# Shaping a nanobody against 5-hydroxyisourate hydrolase

The surface this nanobody covers on 5-hydroxyisourate hydrolase is a patch of strands and adjoining loops, including the tail of the chain shown. It mixes hydrophobic side chains with polar ones and exposed backbone. All structures and binding changes here are computed, not measured.

Target sequence: MSRSHITTHVLDTGTGRPAVGVSARLDRQTPDGWQEVAEGTTDDDGRITSLGPEALEAGTYRIDFETGSYFAAANTETFFPSVSLIFELTDPAQHYHVPLLISPFAYSTYRGS

Starting nanobody: QVQLQESGGGLVQAGGSLRLSCAASGYTGEFVFMGWYRQAPGKEREFVAAIFLGDTPDYADSVKGRFTISRDNAKNTVYLQMNSLKPEDTAVYYCAAVLMTPENKMYWGQGTQVTVSS

Here is the predicted structure of the unmutated complex.
Amino acid sequence: MSRSHITTHVLDTGTGRPAVGVSARLDRQTPDGWQEVAEGTTDDDGRITSLGPEALEAGTYRIDFETGSYFAAANTETFFPSVSLIFELTDPAQHYHVPLLISPFAYSTYRGS
Amino acid sequence: QVQLQESGGGLVQAGGSLRLSCAASGYTGEFVFMGWYRQAPGKEREFVAAIFLGDTPDYADSVKGRFTISRDNAKNTVYLQMNSLKPEDTAVYYCAAVLMTPENKMYWGQGTQVTVSS
């Protein structure tokens, strides 16, 4: 099917491979706090392409990645129990890809488009 | 097409030094990640060192204090200075990079052989 409005991709820079099986939750900010939009898990290529609807309203969103559980499954200690990324979806006509690079003691993100 | 080309490998005596280079072509933007991995015969590829956007380095425990990663942005080149080499450092060394693009893909070089004799 079509991809969701927000997608993500997780790379494990400690192994040099996609981070497979990382659970993530997408929330949208509302006046009452955070409202869950979707959940997903990274596939064999480290991607989540079905993380909520194909069209979202402008707003502030948060993706919470369960990176601690990912490293724990690999018997690898990590400093970070999870990673939370908050970003702005300002133009609903654009697609938003939120990439994440992880290692046990560091992470990075960027906006490629 | 994006390509990574390693150079600087070779044969060296234990205690010696080598400097590896990795030049990127086919891309003129910034790199989120540039790093080195190595694979010895019969073993899995393992992380060696990397440098992230903002020139922050990270090292595997086995090479800390002996190896130094650096980058020349004008030449789109990353370097690995390898000092105090040990026979255990013998491996094929691979350059890897993640471009600042939506793809979030790890690009790999072909590898360069490093052999450390006792």
């Amino acid at each position: 099917m079509s991809r969701s409005h927000i997608t993500t991709h997780v790379l494990d820079t400690g192994t040099g491979r996609p981070a497979v099986g990382v659970s993530a939750r997408l929330d949208r900010q509302t006046p009452d706090g955070w409202q869950e939009v979707a959940e997903g898990t990274t596939d064999d290529d480290g991607r989540i392409t079905s993380l909520g609807p194909e069209a979202l309203e402008a707003g502030t969103y948060r993706i919470d990645f369960e990176t601690g559980s990912y490293f724990a499954a690999a018997n690898t200690e990590t400093f970070f129990p999870s990673v939370s990324l908050i970003f702005e979806l300002t133009d609903p006509a654009q697609h938003y890809h939120v990439p994440l690079l992880i290692s046990p003691f560091a992470y990075s993100t960027y906006r490629g488009s | 097409q994006v390509q990574l080309q390693e150079s600087g490998g070779g044969l060296v005596q234990a205690g010696g030094s080598l400097r590896l280079s990795c030049a990127a072509s086919g891309y003129t933007g910034e790199f989120v990640f540039m790093g080195w991995y190595r694979q010895a015969p019969g073993k899995e590829r393992e992380f060696v060192a990397a440098i992230f956007l903002g020139d922050t380095p990270d090292y595997a425990d086995s090479v800390k204090g002996r190896f130094t990663i650096s980058r020349d942005n004008a030449k789109n080149t990353v370097y690995l200075q390898m000092n105090s080499l040990k026979p255990e450092d013998t491996a094929v060394y691979y350059c890897a990079a993640v471009l600042m693009t939506p793809e979030n893909k790890m690009y790999w070089g072909q590898g360069t052989q490093v052999t450390v004799s006792s």

Residues are numbered sequentially along each chain, without an antibody numbering scheme. Target residues are marked as such, and all others belong to the nanobody. Most starting contacts come from CDR3, with help from CDR1, CDR2 and the framework. Each round mutates the parent, the best design so far, and is compared with it.

## Round 1: N104L

In CDR3, N104 hydrogen bonds to target H9 and Y110 and packs against target L11 and P99. What happens with the nonpolar leucine of N104L?

Prediction: The mutant scores level with the parent, which stays. Leucine loses the hydrogen bonds but extends the packing to target V10 and L101, so the gain may offset the loss.

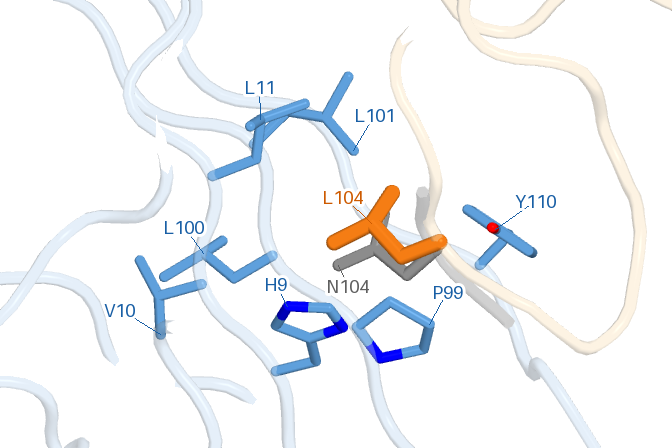
N104L with target H9, L11, P99, L101 and Y110; close-ups show old side chains in gray, new ones in orange and target residues in blue. These views use one predicted model apiece and draw its polar contacts as dashes; only those that persist from model to model count as bonds in the text.

## Round 2: D58E

D58, in CDR2, only grazes target S103. Does the longer reach of D58E matter?

Prediction: Predicted affinity is essentially unchanged, and the parent stays. Glutamate hydrogen bonds to target S103, but such a bond may do little more than replace one to water.

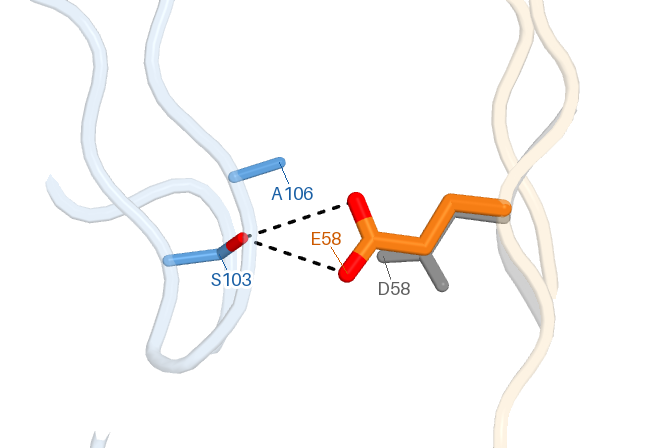
D58E with target S103 and A106.

## Round 3: L99P

The backbone of L99, in CDR3, hydrogen bonds to target Y110. How does L99P fare?

Prediction: It is predicted to bind better and becomes the parent. The hydrogen bond disappears, as does the packing of V98 on target L101, so contacts do not explain the gain. Proline restricts the backbone and may hold the loop in a useful shape.

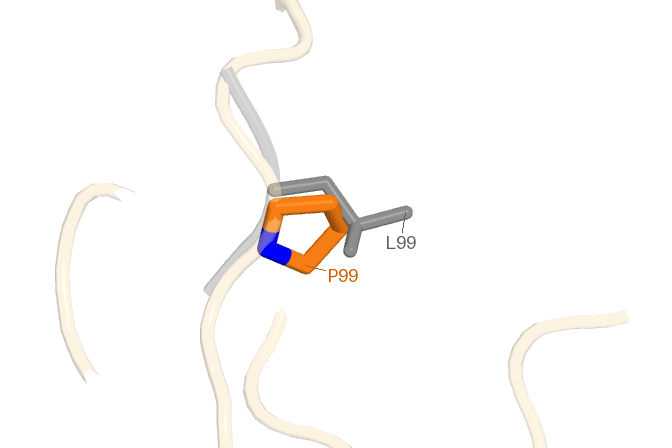
L99P, with no target residue close enough to draw.

## Round 4: V98Y, P99V and N104R

V98 and P99 lightly touch target Y110, with V98 also near target L11, while N104 bonds to target H9 and Y110. What do V98Y, P99V and N104R do together?

Prediction: The mutant scores far below the parent and is dropped. No reliable pose emerges, so its contacts cannot be read. Larger side chains may crowd the interface as the loop loses its proline, but no single mutation can be blamed.

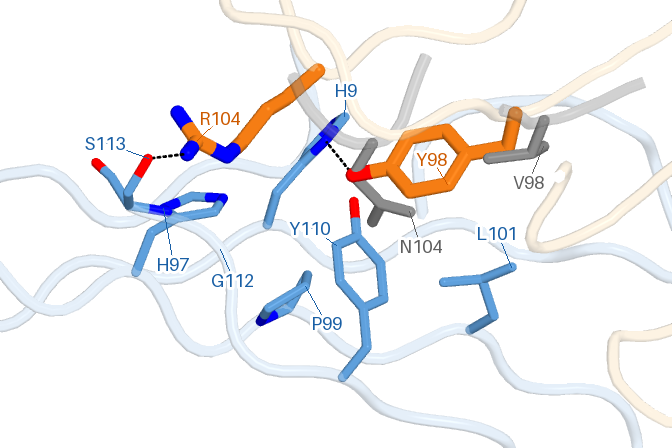
N104R and V98Y with target H9, H97, P99, L101 and Y110.

## Round 5: D58E

D58 still only brushes target S103. Does D58E behave differently now that the parent carries P99?

Prediction: Again the score is about even, and the parent stays. The hydrogen bond to target S103 forms as before, with no evident benefit.

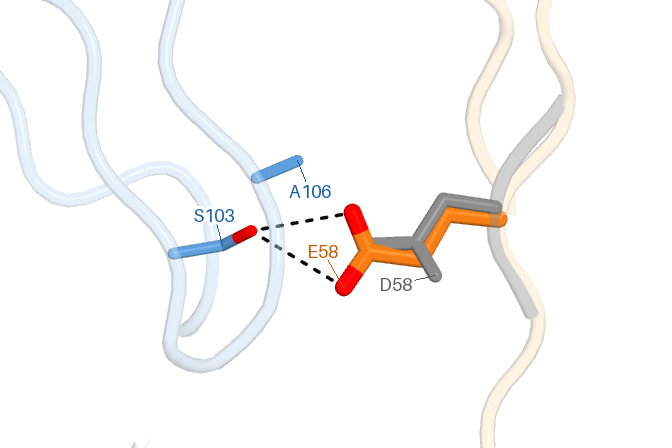
D58E beside target S103 and A106.

## Round 6: P99I

P99 makes only faint contact with target Y110. What follows from the branched side chain of P99I?

Prediction: This is expected to be a weaker binder, so proline stays. Isoleucine touches target Y110 just as faintly, and P102 gains packing on target H97. Since proline outscores both leucine and isoleucine, backbone shape probably matters more here than hydrophobic bulk.

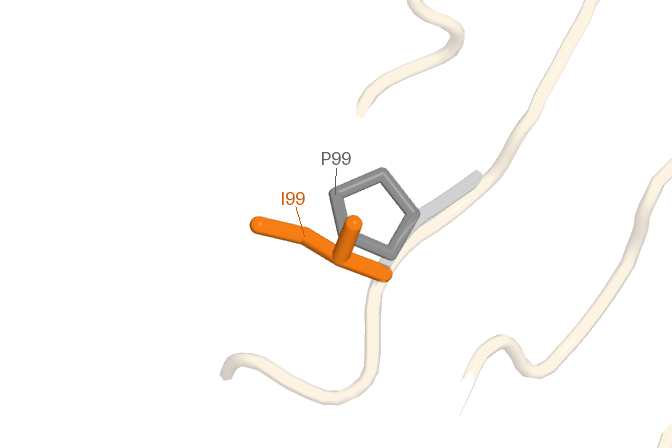
P99I, with no target residue within drawing range.

## Round 7: F33L

F33, in CDR1, packs against target T13 and L101. What is the effect of removing its ring with F33L?

Prediction: Predicted binding holds steady, and the parent is retained. Leucine covers the same residues, suggesting that a hydrophobic side chain suffices without being aromatic.

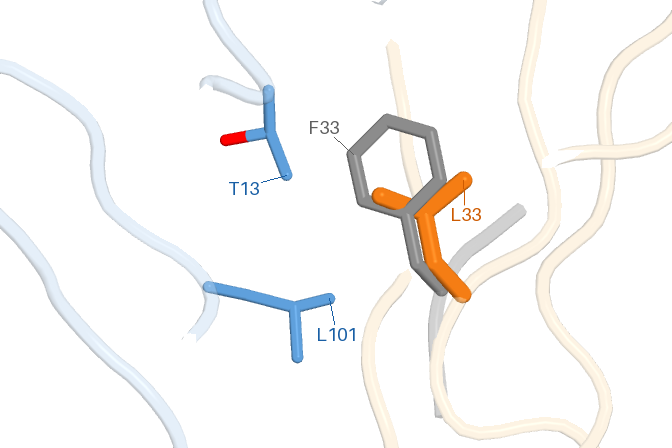
F33L with target T13 and L101.

## Round 8: M106H

M106, in CDR3, lies against target L11 and G16. How does the polar ring of M106H suit this spot?

Prediction: The mutation is predicted to impair binding and is set aside. Histidine keeps those contacts and adds target T13, while V98 gains packing on target L101 and the E103 backbone bonds to target H9. Despite these additions, flexible, nonpolar methionine may fit the surface better.

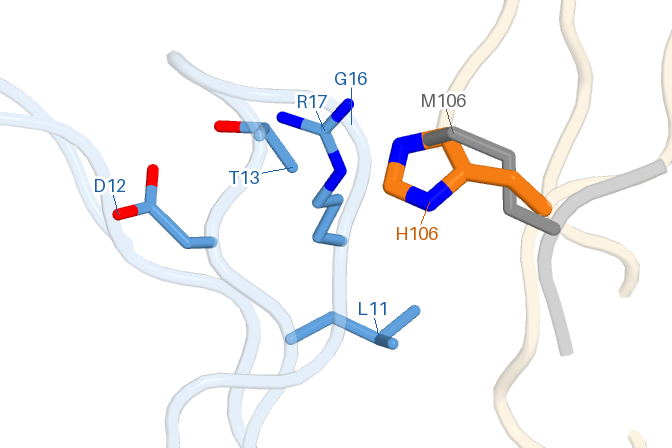
M106H with target L11, D12, T13, G16 and R17.

## Round 9: T101S, P102S and E103D

The backbones of T101, P102 and E103 hydrogen bond to target Y110, H97 and R47 respectively, and P102 packs on target G112. What if T101S, P102S and E103D alter this whole stretch of CDR3?

Prediction: There is no clear change in score, so the parent stays. S101 has no stable contact and S102 only skims target S113, while D103 keeps the backbone bond and adds a salt bridge to target R47. These effects may cancel.

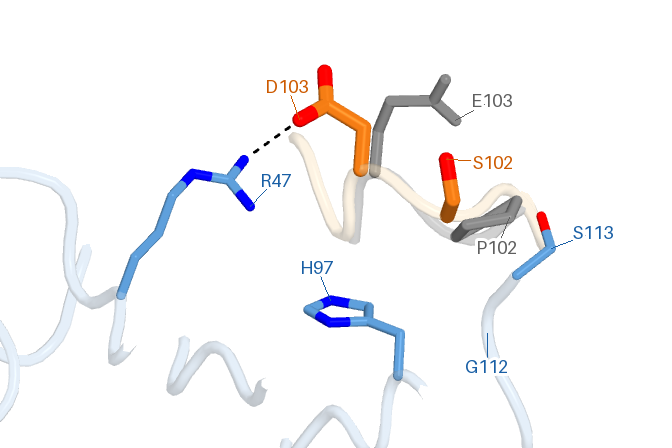
E103D and P102S with target R47, H97, G112 and S113.

## Round 10: N104S

N104 bonds to target H9 and Y110 and packs on target P99. What does the smaller polar side chain of N104S do?

Prediction: Predicted affinity increases, and this becomes the parent. Serine hydrogen bonds to target H9, R47 and H97. The nanobody's P99 gains a backbone bond to target Y110, while P102 loses its bond to target H97. A compact hydroxyl probably reaches these polar partners while letting the loop settle.

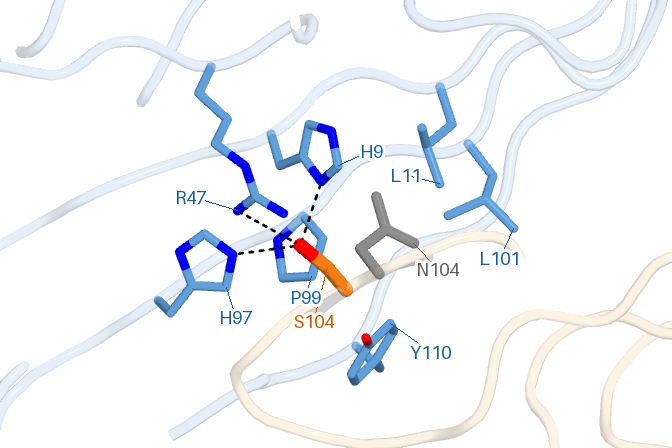
N104S with target H9, R47, H97, P99 and Y110.

## Round 11: F52N, E103D and S104L

F52, in CDR2, grazes target T13 and S108. The E103 backbone bonds to target R47, and S104 to target H9, R47 and H97. How do F52N, E103D and S104L combine?

Prediction: The mutant scores on a par with the parent, which stays. N52 remains marginal, D103 forms a salt bridge with target R47, and L104 trades side-chain hydrogen bonds for broad packing. The backbone bond from P99 to target Y110 is lost. An even result could conceal opposing effects.

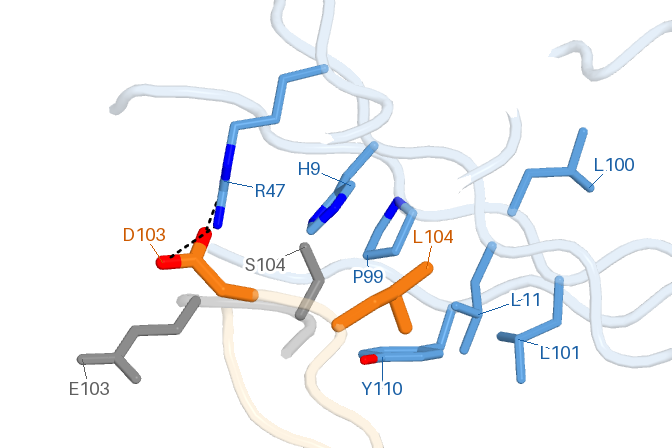
S104L and E103D with target H9, L11, R47, L101 and Y110.

## Round 12: D58P, P99F and T101R

D58 has no lasting target contact, while the backbones of P99 and T101 both bond to target Y110. What comes of D58P, P99F and T101R?

Prediction: The combination is predicted to bind worse and is discarded. P58 makes no stable contact, R101 only brushes target S113, and neither position 99 nor 101 keeps its bond to target Y110. A disturbed CDR3 is a plausible cause, though the mutations cannot be separated.

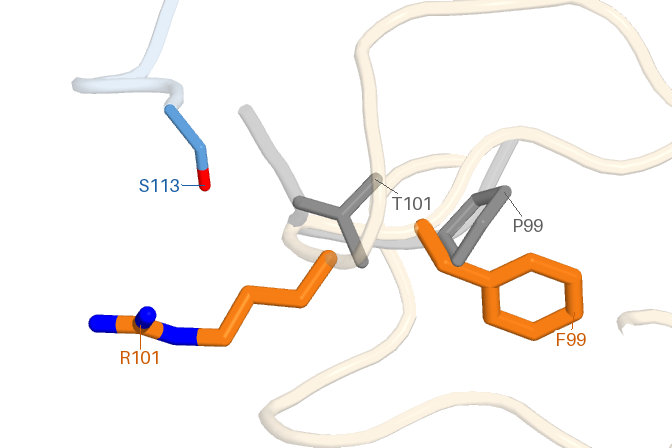
T101R and P99F with target S113.

## Round 13: S104T

S104 hydrogen bonds to target H9, R47 and H97. Does the extra methyl group of S104T make a difference?

Prediction: Predicted affinity decreases, so serine stays. Threonine bonds to target H97 and Y110 and packs on target L11, but its side chain no longer bonds to target H9 or R47. P99 and E103 also lose their backbone bonds to the target, suggesting that the branch shifts the loop.

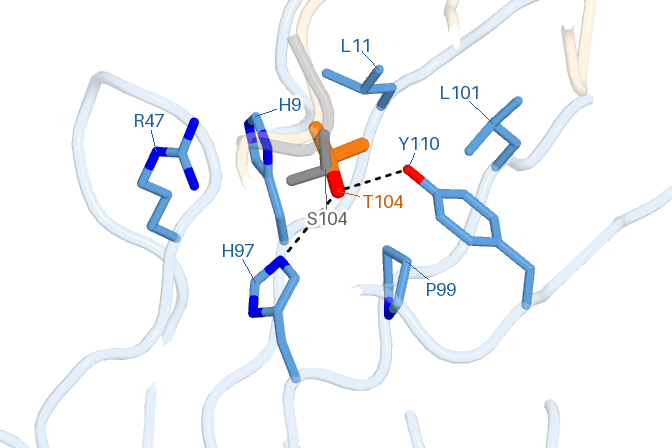
S104T with target H9, L11, R47, H97 and Y110.

## Round 14: F52N, E103D and K105R

F52 lightly touches target T13 and S108, the E103 backbone bonds to target R47, and K105 in CDR3 has no persistent contact. What do F52N, E103D and K105R yield?

Prediction: The mutant is expected to be a stronger binder, and all three mutations pass into the new parent. N52 grazes target S108, D103 keeps the backbone bond, and R105 makes no stable contact. V98 gains packing on target L101, while S104 loses its bond to target R47 and P102 its packing on target G112. These contacts do not explain the gain, and no mutation can take sole credit.

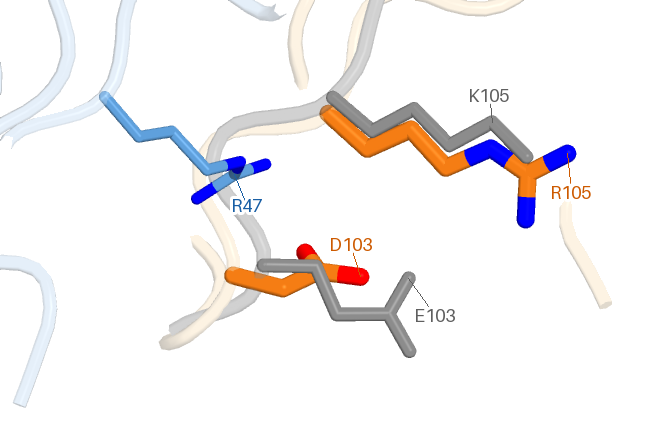
E103D and K105R with target R47.

## Round 15: S104L

S104 now bonds to target H9 and H97. How does S104L fare alone in this parent?

Prediction: It scores below the parent and is not kept. Leucine packs widely, including on target V10, L11, L100 and L101, and D103 swaps its backbone bond to target R47 for a salt bridge. Serine's side-chain bonds vanish, along with the bond from P99 to target Y110. Packing that matches asparagine apparently falls short of serine's polar fit.

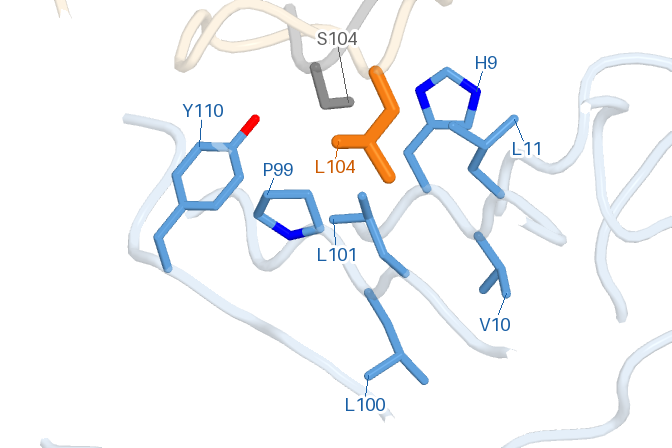
S104L with target H9, V10, L11, L100, L101 and Y110.

## Round 16: D58Y

D58 sits just within reach of target S103. What does the large aromatic ring of D58Y bring?

Prediction: It is predicted to impair binding, so aspartate stays. Tyrosine packs on target A106, and framework Y37 gains packing on target T13, which leaves the decline unexplained. Since glutamate is tolerated, the bulk or the lost charge may be responsible.

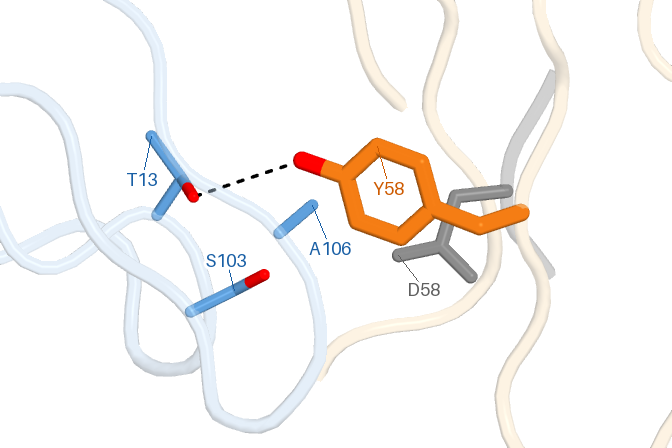
D58Y with target T13, S103 and A106.

## Round 17: F33L, P102D and S104L

F33 packs on target T13 and L101, P102 skims target H97, G112 and S113, and S104 bonds to target H9 and H97. Where do F33L, P102D and S104L lead?

Prediction: The mutant is predicted to bind worse, and the parent stands. L33 preserves the packing and D102 bonds to target H97 and S113, but L104 again removes serine's side-chain bonds. Framework W108 also leaves target G16. S104L lowers the score alone and could account for the result.

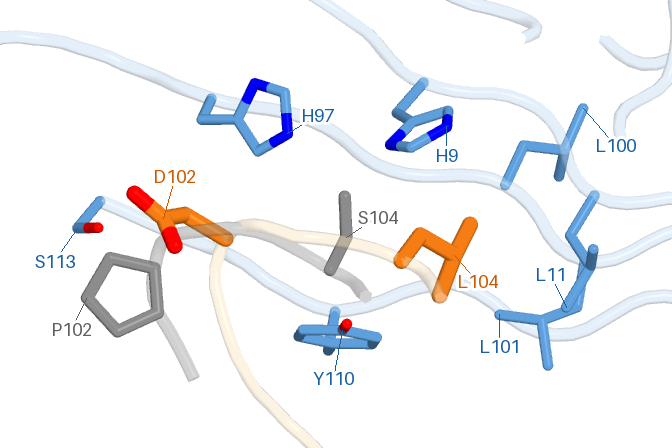
S104L and P102D with target H9, L11, H97, Y110 and S113.

## Round 18: F33H, N52D and T101K

F33 rests on target T13 and L101, N52 grazes target S108, and the T101 backbone bonds to target Y110. What happens with F33H, N52D and T101K?

Prediction: Predicted affinity decreases sharply, and the mutant is dropped. H33 and D52 keep similar contacts, but K101 only brushes target S113. The backbone bonds from positions 99 and 101 to target Y110 disappear, as does that from D103 to target R47. This echoes round 12, although a long, positive residue at 101 is never tested alone.

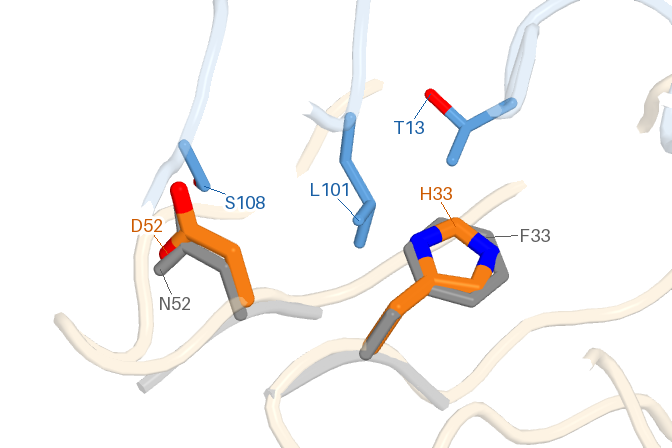
F33H and N52D with target T13, L101 and S108.

## Round 19: D103G

D103 bonds to target R47 through its backbone. What if D103G removes the side chain?

Prediction: The mutant scores far below the parent, which stays. The backbone bond survives and P102 gains packing on target S113, so contacts do not account for the drop. Glycine may loosen the loop, and it removes a negative charge near target R47.

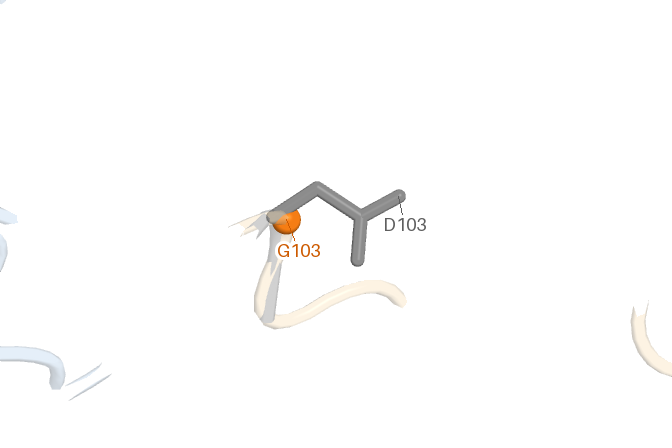
D103G, with no target residue near enough to draw.

## The resulting design

The best design comes from round 14 and carries F52N, L99P, E103D, N104S and K105R. It is predicted to bind far better than the starting nanobody, with a confidently modelled interface.

Final nanobody: QVQLQESGGGLVQAGGSLRLSCAASGYTGEFVFMGWYRQAPGKEREFVAAINLGDTPDYADSVKGRFTISRDNAKNTVYLQMNSLKPEDTAVYYCAAVPMTPDSRMYWGQGTQVTVSS

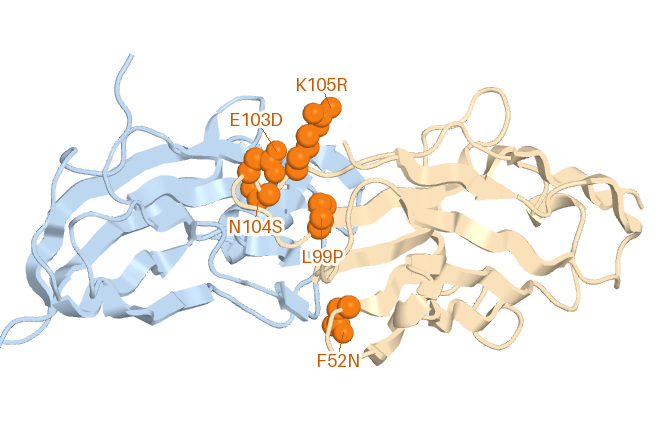
The whole final complex, with the target in pale blue, the nanobody in pale orange and side chains that differ from the start as orange spheres.

## What this target wants

The predictions favor a CDR3 whose backbone bonds to target Y110 from positions 99 and 101, to target R47 from 103, and to target H9 from 104. They favor proline at 99, an acidic residue at 103, and a small hydroxyl at 104, where serine reaches target H9 and H97. N52 and R105 are supported only as part of a combination.

Hydrophobic packing surrounds this polar core. V32, F33 and V98 cover target L101, M100 lies on target Y110, and M106 and W108 rest on target G16, while Y37 bonds to the backbone of target T13. Of these positions, only 33 and 106 are tested singly: leucine serves as well as phenylalanine at 33, and methionine is preferred to histidine at 106.

The predictions argue against glycine at 103, threonine or leucine in place of S104, isoleucine at 99 and tyrosine at 58. Less certainly, they discourage long, positive side chains at 101. Extra contacts alone often bring no predicted gain, and preserving the shape of CDR3 appears to matter more.